Scientist: A loop tyrosine stands out at this site on a rhodanese-like domain protein from Methylococcaceae, the target for our nanobody.

Target sequence: MSKWLRAAILALTLPAAPVLGGELIGITPDELETLKVQGVPVVDVRTPEEWRKTGLIEGSKPLTFFDSKGAYDAADWLRRFKAIAPDVARPVVLVCRSGNRTAMVGKMLTQELGYERVYHLEKGLQVWSAEGHKLSPCGNC

Starting nanobody: QLQLVESGGGLVQAGGSMRLSCAASRNFINYIVGWHRQAPGKQRELVAKILGDSTDYADSVKGRFTISRDNTKNTVYLQMNSLKVEDTAVYYCAARDLLGGDTYWGQGTQVTVSS

The predicted pose of the binder on its target:
């Protein structure tokens, strides 16, 4: 069964396909902390300059989507992302500065690539920091 | 404003092969590109799609059709082998911006498989 086959309306044909791709779910900093404790991977899609300036959420995986000029290569990013989150049925959390970049990337993952449980920090790391949650320095940025 | 032009369709005997081409007016590296087909009286269906190295196929064509791309020529191909009468349709190339943009369609090319 191809991953782009729509799950039909018929109950017998409602497997994973496009109906089973989920919706992108916005979460709060406290909800992110809970998911992180449960072992859910957190992927930071910001640039290396941003990581150097602010640090990252402890244990998050840095994987830049848009470079500083807004350019991207979605196929290359996805190849590297699948090394972090290979199972479309398992949860993953995306973060960026304000939530805007992760809204776009999360929509791509759920709507085009069949990911079922994609969360993103809806108001970004700016709210994470404003609410007193910690960022760890990036030693190797 | 991406323009797509299909070519390569025509008449072929059952069991034969045919290659379709979809040429894009500009770079489409960040587009998911697909071939769709529409037989008379039927709904348009996805046949195959490609993003980077990732491909996927409708069950009805798996093992017989191969989608590929050449980014230096801004072209996507559909190699169709072991053609059946039920493959008769107008074949459309479509490209969709992965980040929620519009879908761009070609004008279509007729493939007719005779018994």
């Amino acid at each position: 069964m191809s991953k782009w086959l729509r799950a039909a309306i018929l109950a017998l044909t409602l497997p994973a396909a496009p109906v089973l791709g989920g919706e992108l779910i916005g979460i709060t900093p406290d909800e992110l902390e809970t998911l992180k404790v449960q072992g859910v991977p957190v992927v930071d899609v910001r640039t290396p300059e941003e990581w150097r300036k602010t640090g990252l959420i402890e244990g998050s995986k840095p994987l830049t989507f848009f470079d500083s000029k807004g350019a991207y290569d979605a196929a290359d990013w996805l190849r590297r992302f699948k090394a972090i989150a290979p199972d479309v049925a398992r949860p993953v959390v995306l973060v960026c500065r304000s939530g805007n970049r992760t809204a776009m990337v999360g929509k791509m993952l759920t709507q085009e690539l069949g990911y079922e449980r994609v969360y993103h920090l809806e108001k970004g790391l700016q709210v994470w920091s404003a609410e007193g949650h910690k960022l760890s320095p990036c030693g190797n940025c | 404003q991406l323009q797509l032009v299909e070519s390569g369709g025509g008449l072929v005997q059952a069991g034969g092969s045919m290659r379709l081409s979809c040429a894009a007016s500009r770079n489409f590296i960040n587009y998911i590109v697909g071939w769709h087909r529409q037989a008379p009286g039927k709904q348009r269906e996805l046949v195959a799609k490609i993003l980077g190295d990732s491909t996927d196929y409708a069950d009805s064509v798996k093992g017989r059709f191969t989608i590929s791309r050449d980014n230096t020529k801004n072209t996507v191909y559909l190699q169709m082998n072991s053609l059946k009468v039920e493959d008769t349709a107008v074949y459309y190339c479509a490209a969709r911006d992965l980040l929620g943009g519009d879908t761009y369609w070609g004008q279509g090319t007729q493939v007719t498989v005779s018994s």

Colleague: That's target Tyr72, numbering each chain sequentially rather than by an antibody scheme. Every structure here, and every gain, loss or tie, is computed rather than measured. Each round mutates the binder and compares it with the reference, the best design so far.

Scientist: What's the verdict on p.Asn30Phe with p.Lys49Thr?

Colleague: Unfavourable, with much weaker predicted binding. Binder Asn30, in CDR1, rests against target Tyr72 and hydrogen-bonds to the backbone there and at Ala74, which a phenylalanine side chain cannot do. Binder Lys49, in CDR2, only grazes target Glu112. The variant has no reliable pose, so blaming lost hydrogen bonds is an inference.

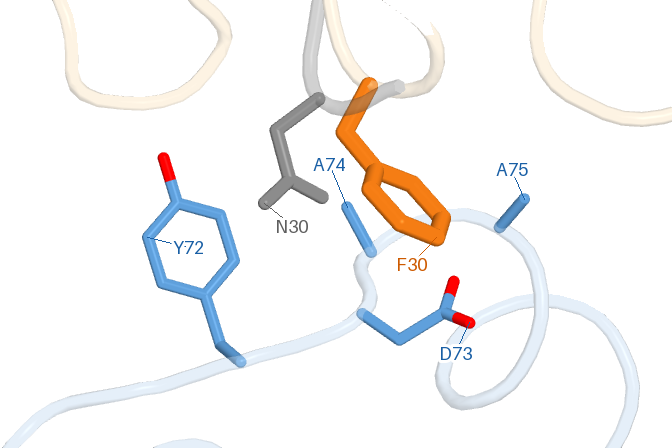
Binder p.Asn30Phe is overlaid on the reference pose, with the old side chain gray, the new one orange, and target Tyr72 through Ala75 blue. The close-ups each come from a single predicted structure, whose polar contacts are dashed; the text follows the consensus of the predictions, so the two can differ.

Scientist: Can you tell me whether p.Asn30Val with p.Arg96Tyr improves or worsens binding?

Colleague: Worsens it greatly, by prediction. Binder Arg96, in CDR3, forms a salt bridge with target Glu112. Tyrosine lacks that charge, and valine lacks asparagine's amide. Either could matter, but the new contacts are uncertain.

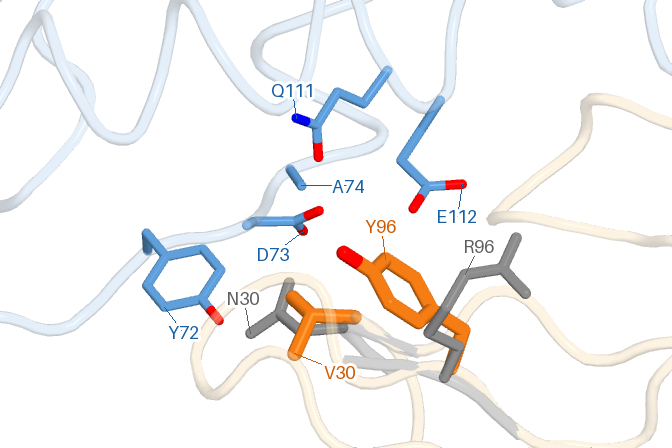
Binder p.Asn30Val and p.Arg96Tyr are overlaid on the reference pose near target Tyr72, Ala74 and Glu112.

Scientist: If we introduce p.Ile29Lys and p.Asn30Met, should we expect improvement?

Colleague: No, expect a steep decline. Binder Ile29, in CDR1, brushes target Asp73. Lysine might attract that acid, but methionine cannot reproduce the neighbouring amide's hydrogen bonds. There is no trustworthy pose to check either idea.

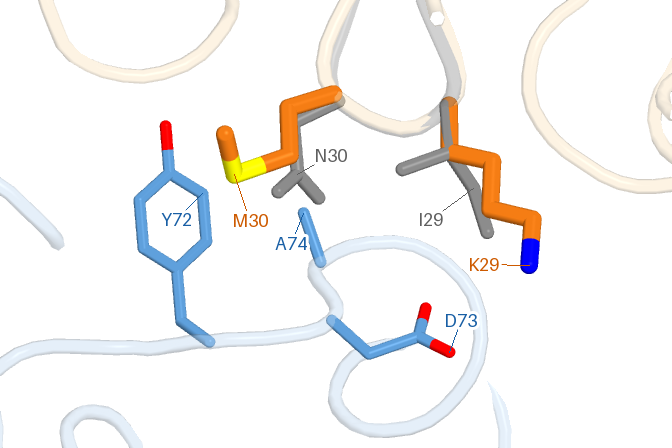
Binder p.Ile29Lys and p.Asn30Met are overlaid on the reference pose beside target Tyr72, Asp73 and Ala74.

Scientist: What's the verdict on p.Lys49Val with p.Leu98Tyr?

Colleague: Unfavourable, with weaker modelled binding. Binder Leu98, in CDR3, lies against the target's helical Met108 and Glu112. Tyrosine may be too bulky there, though the variant can't be placed confidently and losing the lysine could contribute.

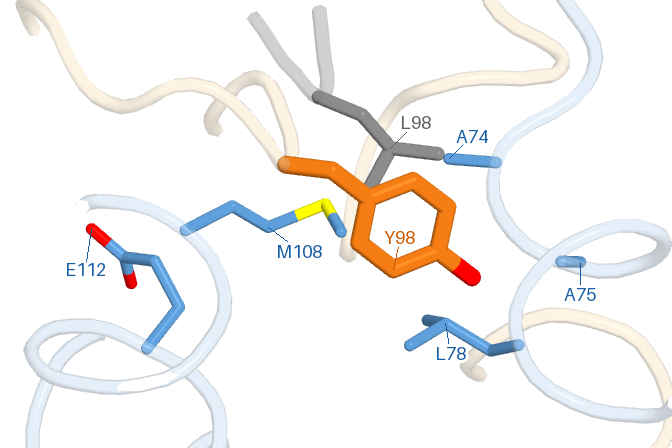
Binder p.Leu98Tyr appears with target Leu78, Met108 and Glu112.

Scientist: Does p.Asp56Leu with p.Arg96Pro improve or worsen binding?

Colleague: Neither; the prediction looks neutral. Binder position 56, in CDR2, goes from no steady contact to grazing target Leu20. Proline touches target Glu112 without arginine's salt bridge. As the pose shifts, binder Lys49 takes over that bridge, binder Ile32 meets target Leu113, and binder Leu98 leaves target Glu112. These changes may cancel out, and we keep the starting design.

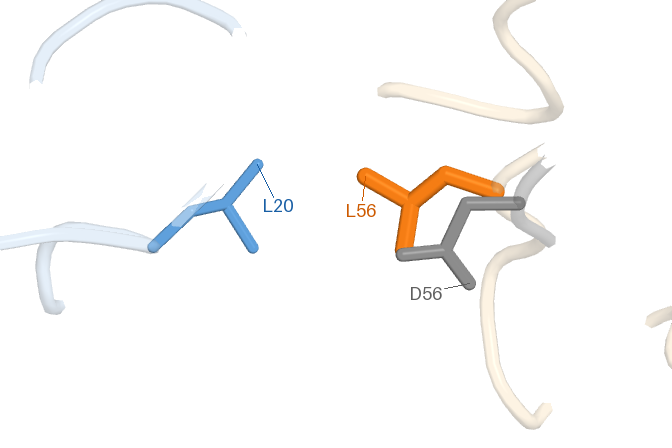
Binder p.Asp56Leu appears near target Leu20, with the old binder overlaid on the new pose.

Scientist: With p.Tyr57Lys and p.Leu99Asn, should we expect improvement?

Colleague: No, expect a decline. Binder Leu99, in CDR3, nestles among target Phe66, Tyr72, Met104 and Met108, while binder Tyr57, in CDR2, has no stable partner. A polar amide probably suits that greasy patch poorly, although the variant's placement is unresolved.

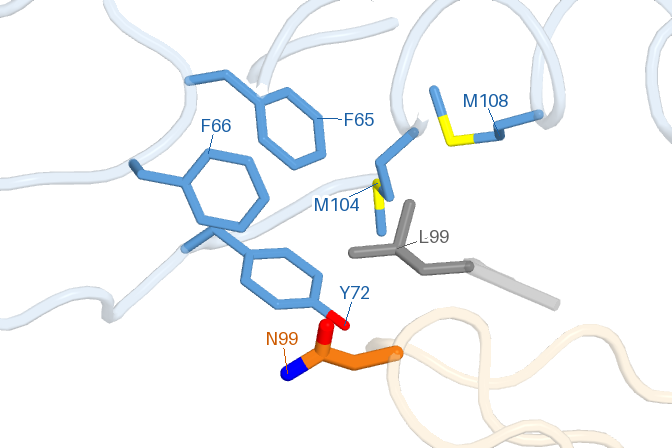
Binder p.Leu99Asn appears with target Phe65, Phe66, Tyr72, Met104 and Met108.

Scientist: What's the verdict on p.Tyr31Asp with p.Asp97Asn?

Colleague: Neutral. Predicted binding is about the same. Binder position 31, in CDR1, makes no lasting contact either way, and position 97, in CDR3, still just skims target Tyr72. Binder Leu51 gains packing against target Leu78 without evident benefit, so the reference stays.

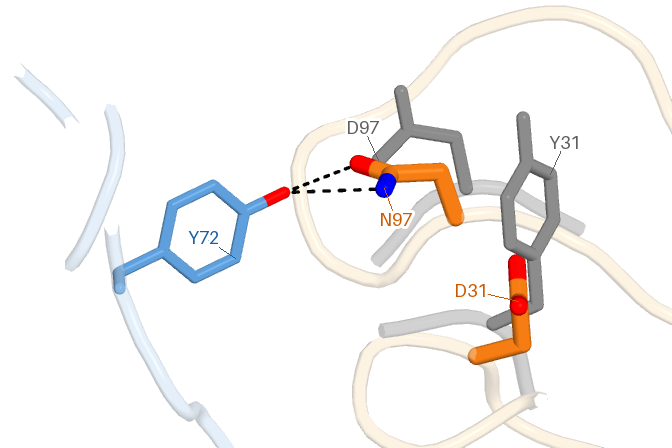
Binder p.Tyr31Asp and p.Asp97Asn are shown with target Tyr72.

Scientist: Can you tell me whether p.Asp53Gly with p.Arg96Lys helps or hurts?

Colleague: It hurts predicted binding. Binder Asp53, in CDR2, forms a salt bridge with target Arg79, which glycine cannot keep. Lysine preserves arginine's charge but may reach target Glu112 less well. Without a dependable pose, both explanations are tentative.

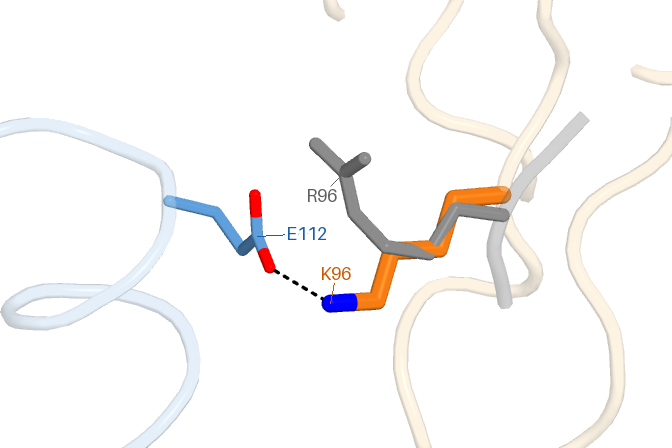
Binder p.Arg96Lys is shown with target Glu112.

Scientist: If we introduce p.Leu51Trp and p.Tyr57Arg, should the binder improve?

Colleague: No, expect a decline. Binder Leu51, in CDR2, lightly touches target Ala75, Leu78 and Leu113. Tryptophan might overfill that space, but the new arrangement is unclear, and the arginine could also be responsible.

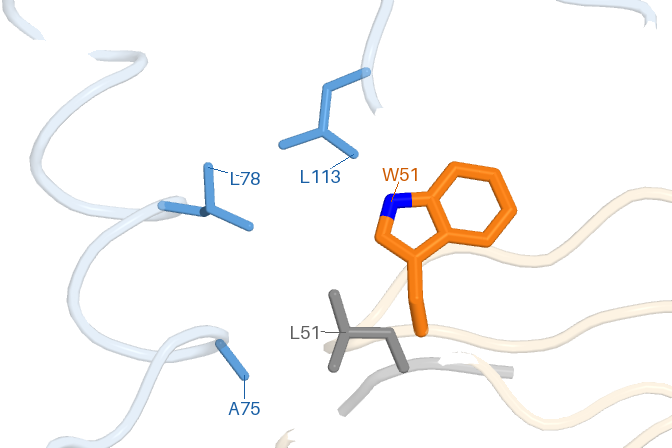
Binder p.Leu51Trp appears with target Ala75, Leu78 and Leu113.

Scientist: What's the verdict on p.Leu51Phe with p.Asp97Asn?

Colleague: Favourable: predicted binding improves. In a shifted pose, binder Phe51 replaces leucine's glancing contacts with packing against the target's helical Ala74, Ala75 and Leu78. Binder Asn97 now hydrogen-bonds to target Tyr72. Phenylalanine may fill a space too roomy for leucine and too tight for tryptophan. The neutral round containing p.Asp97Asn also points toward the ring, but neither mutation is tested alone. Both enter the new reference.

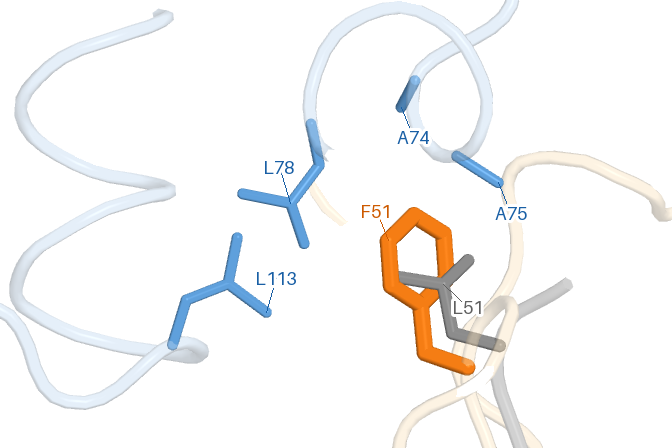
Binder p.Leu51Phe appears with target Ala74, Ala75, Leu78 and Leu113.

Scientist: Does adding p.Asp53Ser and p.Gly100Ser improve or worsen binding?

Colleague: Worsens it, in the prediction. In this reference, binder Asp53 only brushes target Arg79, and serine loses even that. Binder position 100, in CDR3, has no steady contact before or after. Binder Arg96 gains packing against target Glu112, but binder Phe51 slips off target Leu78, which may contribute to the decline.

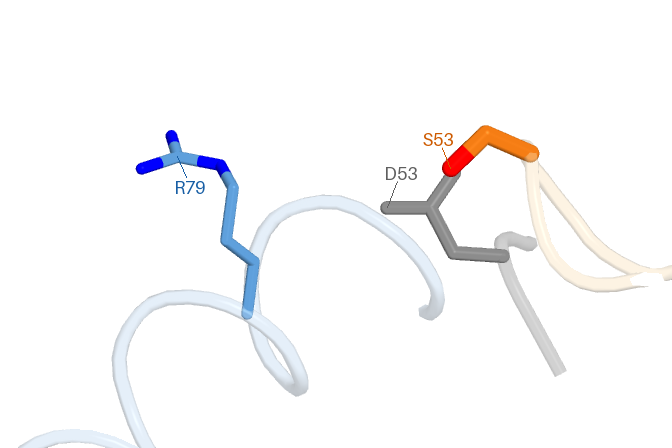
Binder p.Asp53Ser is shown with target Arg79.

Scientist: If we introduce p.Phe28Ile and p.Leu98Val, should we expect improvement?

Colleague: Yes, improvement is expected. Binder position 28, in CDR1, has no consistent partner in either form, and valine keeps leucine's contacts with target Met108 and Glu112. Binder Ile32 newly leans on that glutamate. Perhaps smaller side chains let the loops settle, but the contacts explain little and can't apportion credit. Both mutations join the reference.

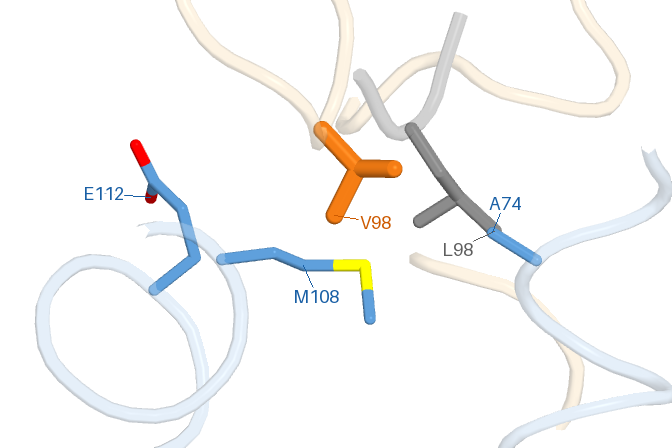
Binder p.Leu98Val appears with target Ala74, Met108 and Glu112.

Scientist: What's the verdict on p.Asn30Gln with p.Arg96Asn?

Colleague: Unfavourable, with far weaker computed binding. Glutamine keeps the backbone hydrogen bonds to target Tyr72 and Ala74, so those alone seem insufficient. Binder Asn96 hardly reaches target Glu112, forfeiting the salt bridge, and binder Asn97 loses its hydrogen bond to target Tyr72. Those losses may explain the drop.

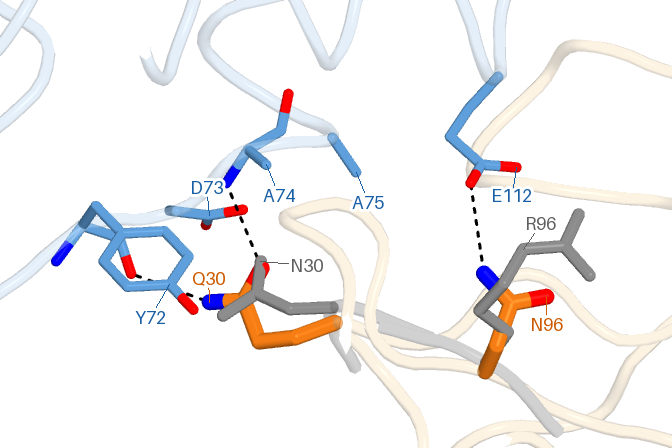
Binder p.Asn30Gln and p.Arg96Asn appear with target Tyr72, Ala74 and Glu112.

Scientist: Can you tell me whether p.Asn30Asp with p.Phe51Leu improves or worsens binding?

Colleague: Worsens it sharply, as modelled. Aspartate still touches target Tyr72 but loses the backbone hydrogen bonds, plausibly because it lacks asparagine's donor group. Leucine keeps target Ala75 and Leu113 while giving up Ala74 and Leu78. Binder Val98 picks up target Ala74, apparently too little to compensate.

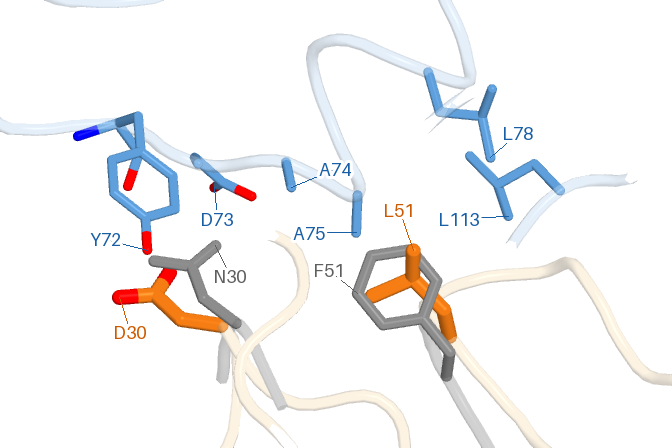
Binder p.Asn30Asp and p.Phe51Leu appear with target Tyr72, Ala74, Ala75, Leu78 and Leu113.

Scientist: With p.Asn30Thr and p.Arg96Gln, should the binder improve?

Colleague: No, expect a large decline. Threonine may be too short to bond with the target's backbone, and glutamine has no charge to pair with target Glu112. No convincing pose emerges to confirm this.

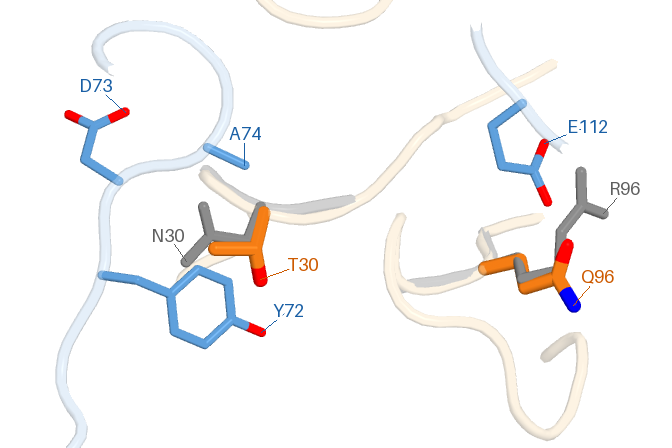
Binder p.Asn30Thr and p.Arg96Gln are overlaid on the reference pose near target Tyr72, Ala74 and Glu112.

Scientist: What's the verdict on p.Ile29Asp with p.Asn97Arg?

Colleague: Neutral. Modelled binding is essentially unchanged. Where isoleucine made only slight contact, binder Asp29 packs against target Asp73 and Ala75, with a backbone-to-backbone hydrogen bond to the latter. Repulsion between the aspartates may offset that gain. Binder Arg97 retains the hydrogen bond to target Tyr72. Neither mutation is kept.

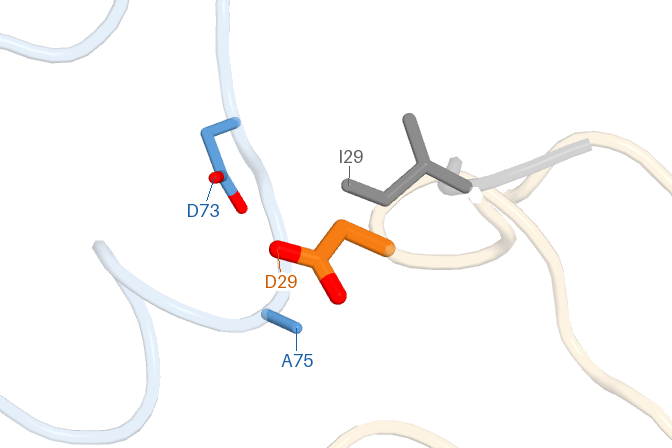
Binder p.Ile29Asp is shown with target Asp73 and Ala75.

Scientist: Which design is best overall?

Colleague: The one carrying p.Phe28Ile, p.Leu51Phe, p.Asp97Asn and p.Leu98Val. It is predicted to be far better than the start, with moderate confidence in its interface.

Final sequence: QLQLVESGGGLVQAGGSMRLSCAASRNIINYIVGWHRQAPGKQRELVAKIFGDSTDYADSVKGRFTISRDNTKNTVYLQMNSLKVEDTAVYYCAARNVLGGDTYWGQGTQVTVSS

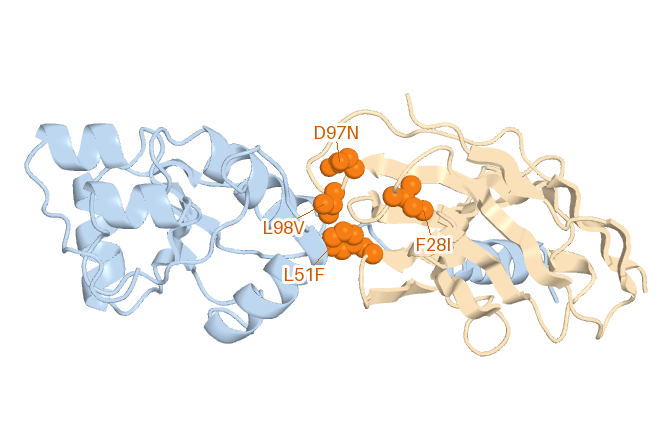
The whole complex shows the target in pale blue and the binder in pale orange, with side chains that differ from the start as orange spheres.

Scientist: So what does this target want from a binder?

Colleague: The predictions favour binder Asn30 against the backbone of target Tyr72 and Ala74. Every replacement fares far worse, though always alongside another mutation. They also favour hydrophobic side chains of suitable size: binder Phe51 against target Ala74, Ala75, Leu78 and Leu113, compact binder Val98 against target Met108 and Glu112, and binder Leu99 among target Phe65, Phe66, Tyr72 and Met108.

Around these, binder Asp53 pairs with target Arg79, and binder Arg96 with target Glu112, against which binder Ile32 also rests. The proline variant suggests binder Lys49 can supply that positive charge instead. Binder position 97 can hydrogen-bond to target Tyr72 as asparagine or arginine.

Since mutations come in pairs, the warnings are provisional. In the binder, the predictions argue against replacing Asn30, removing either salt bridge without a substitute, or placing tryptophan at 51, tyrosine at 98 or a polar amide at 99.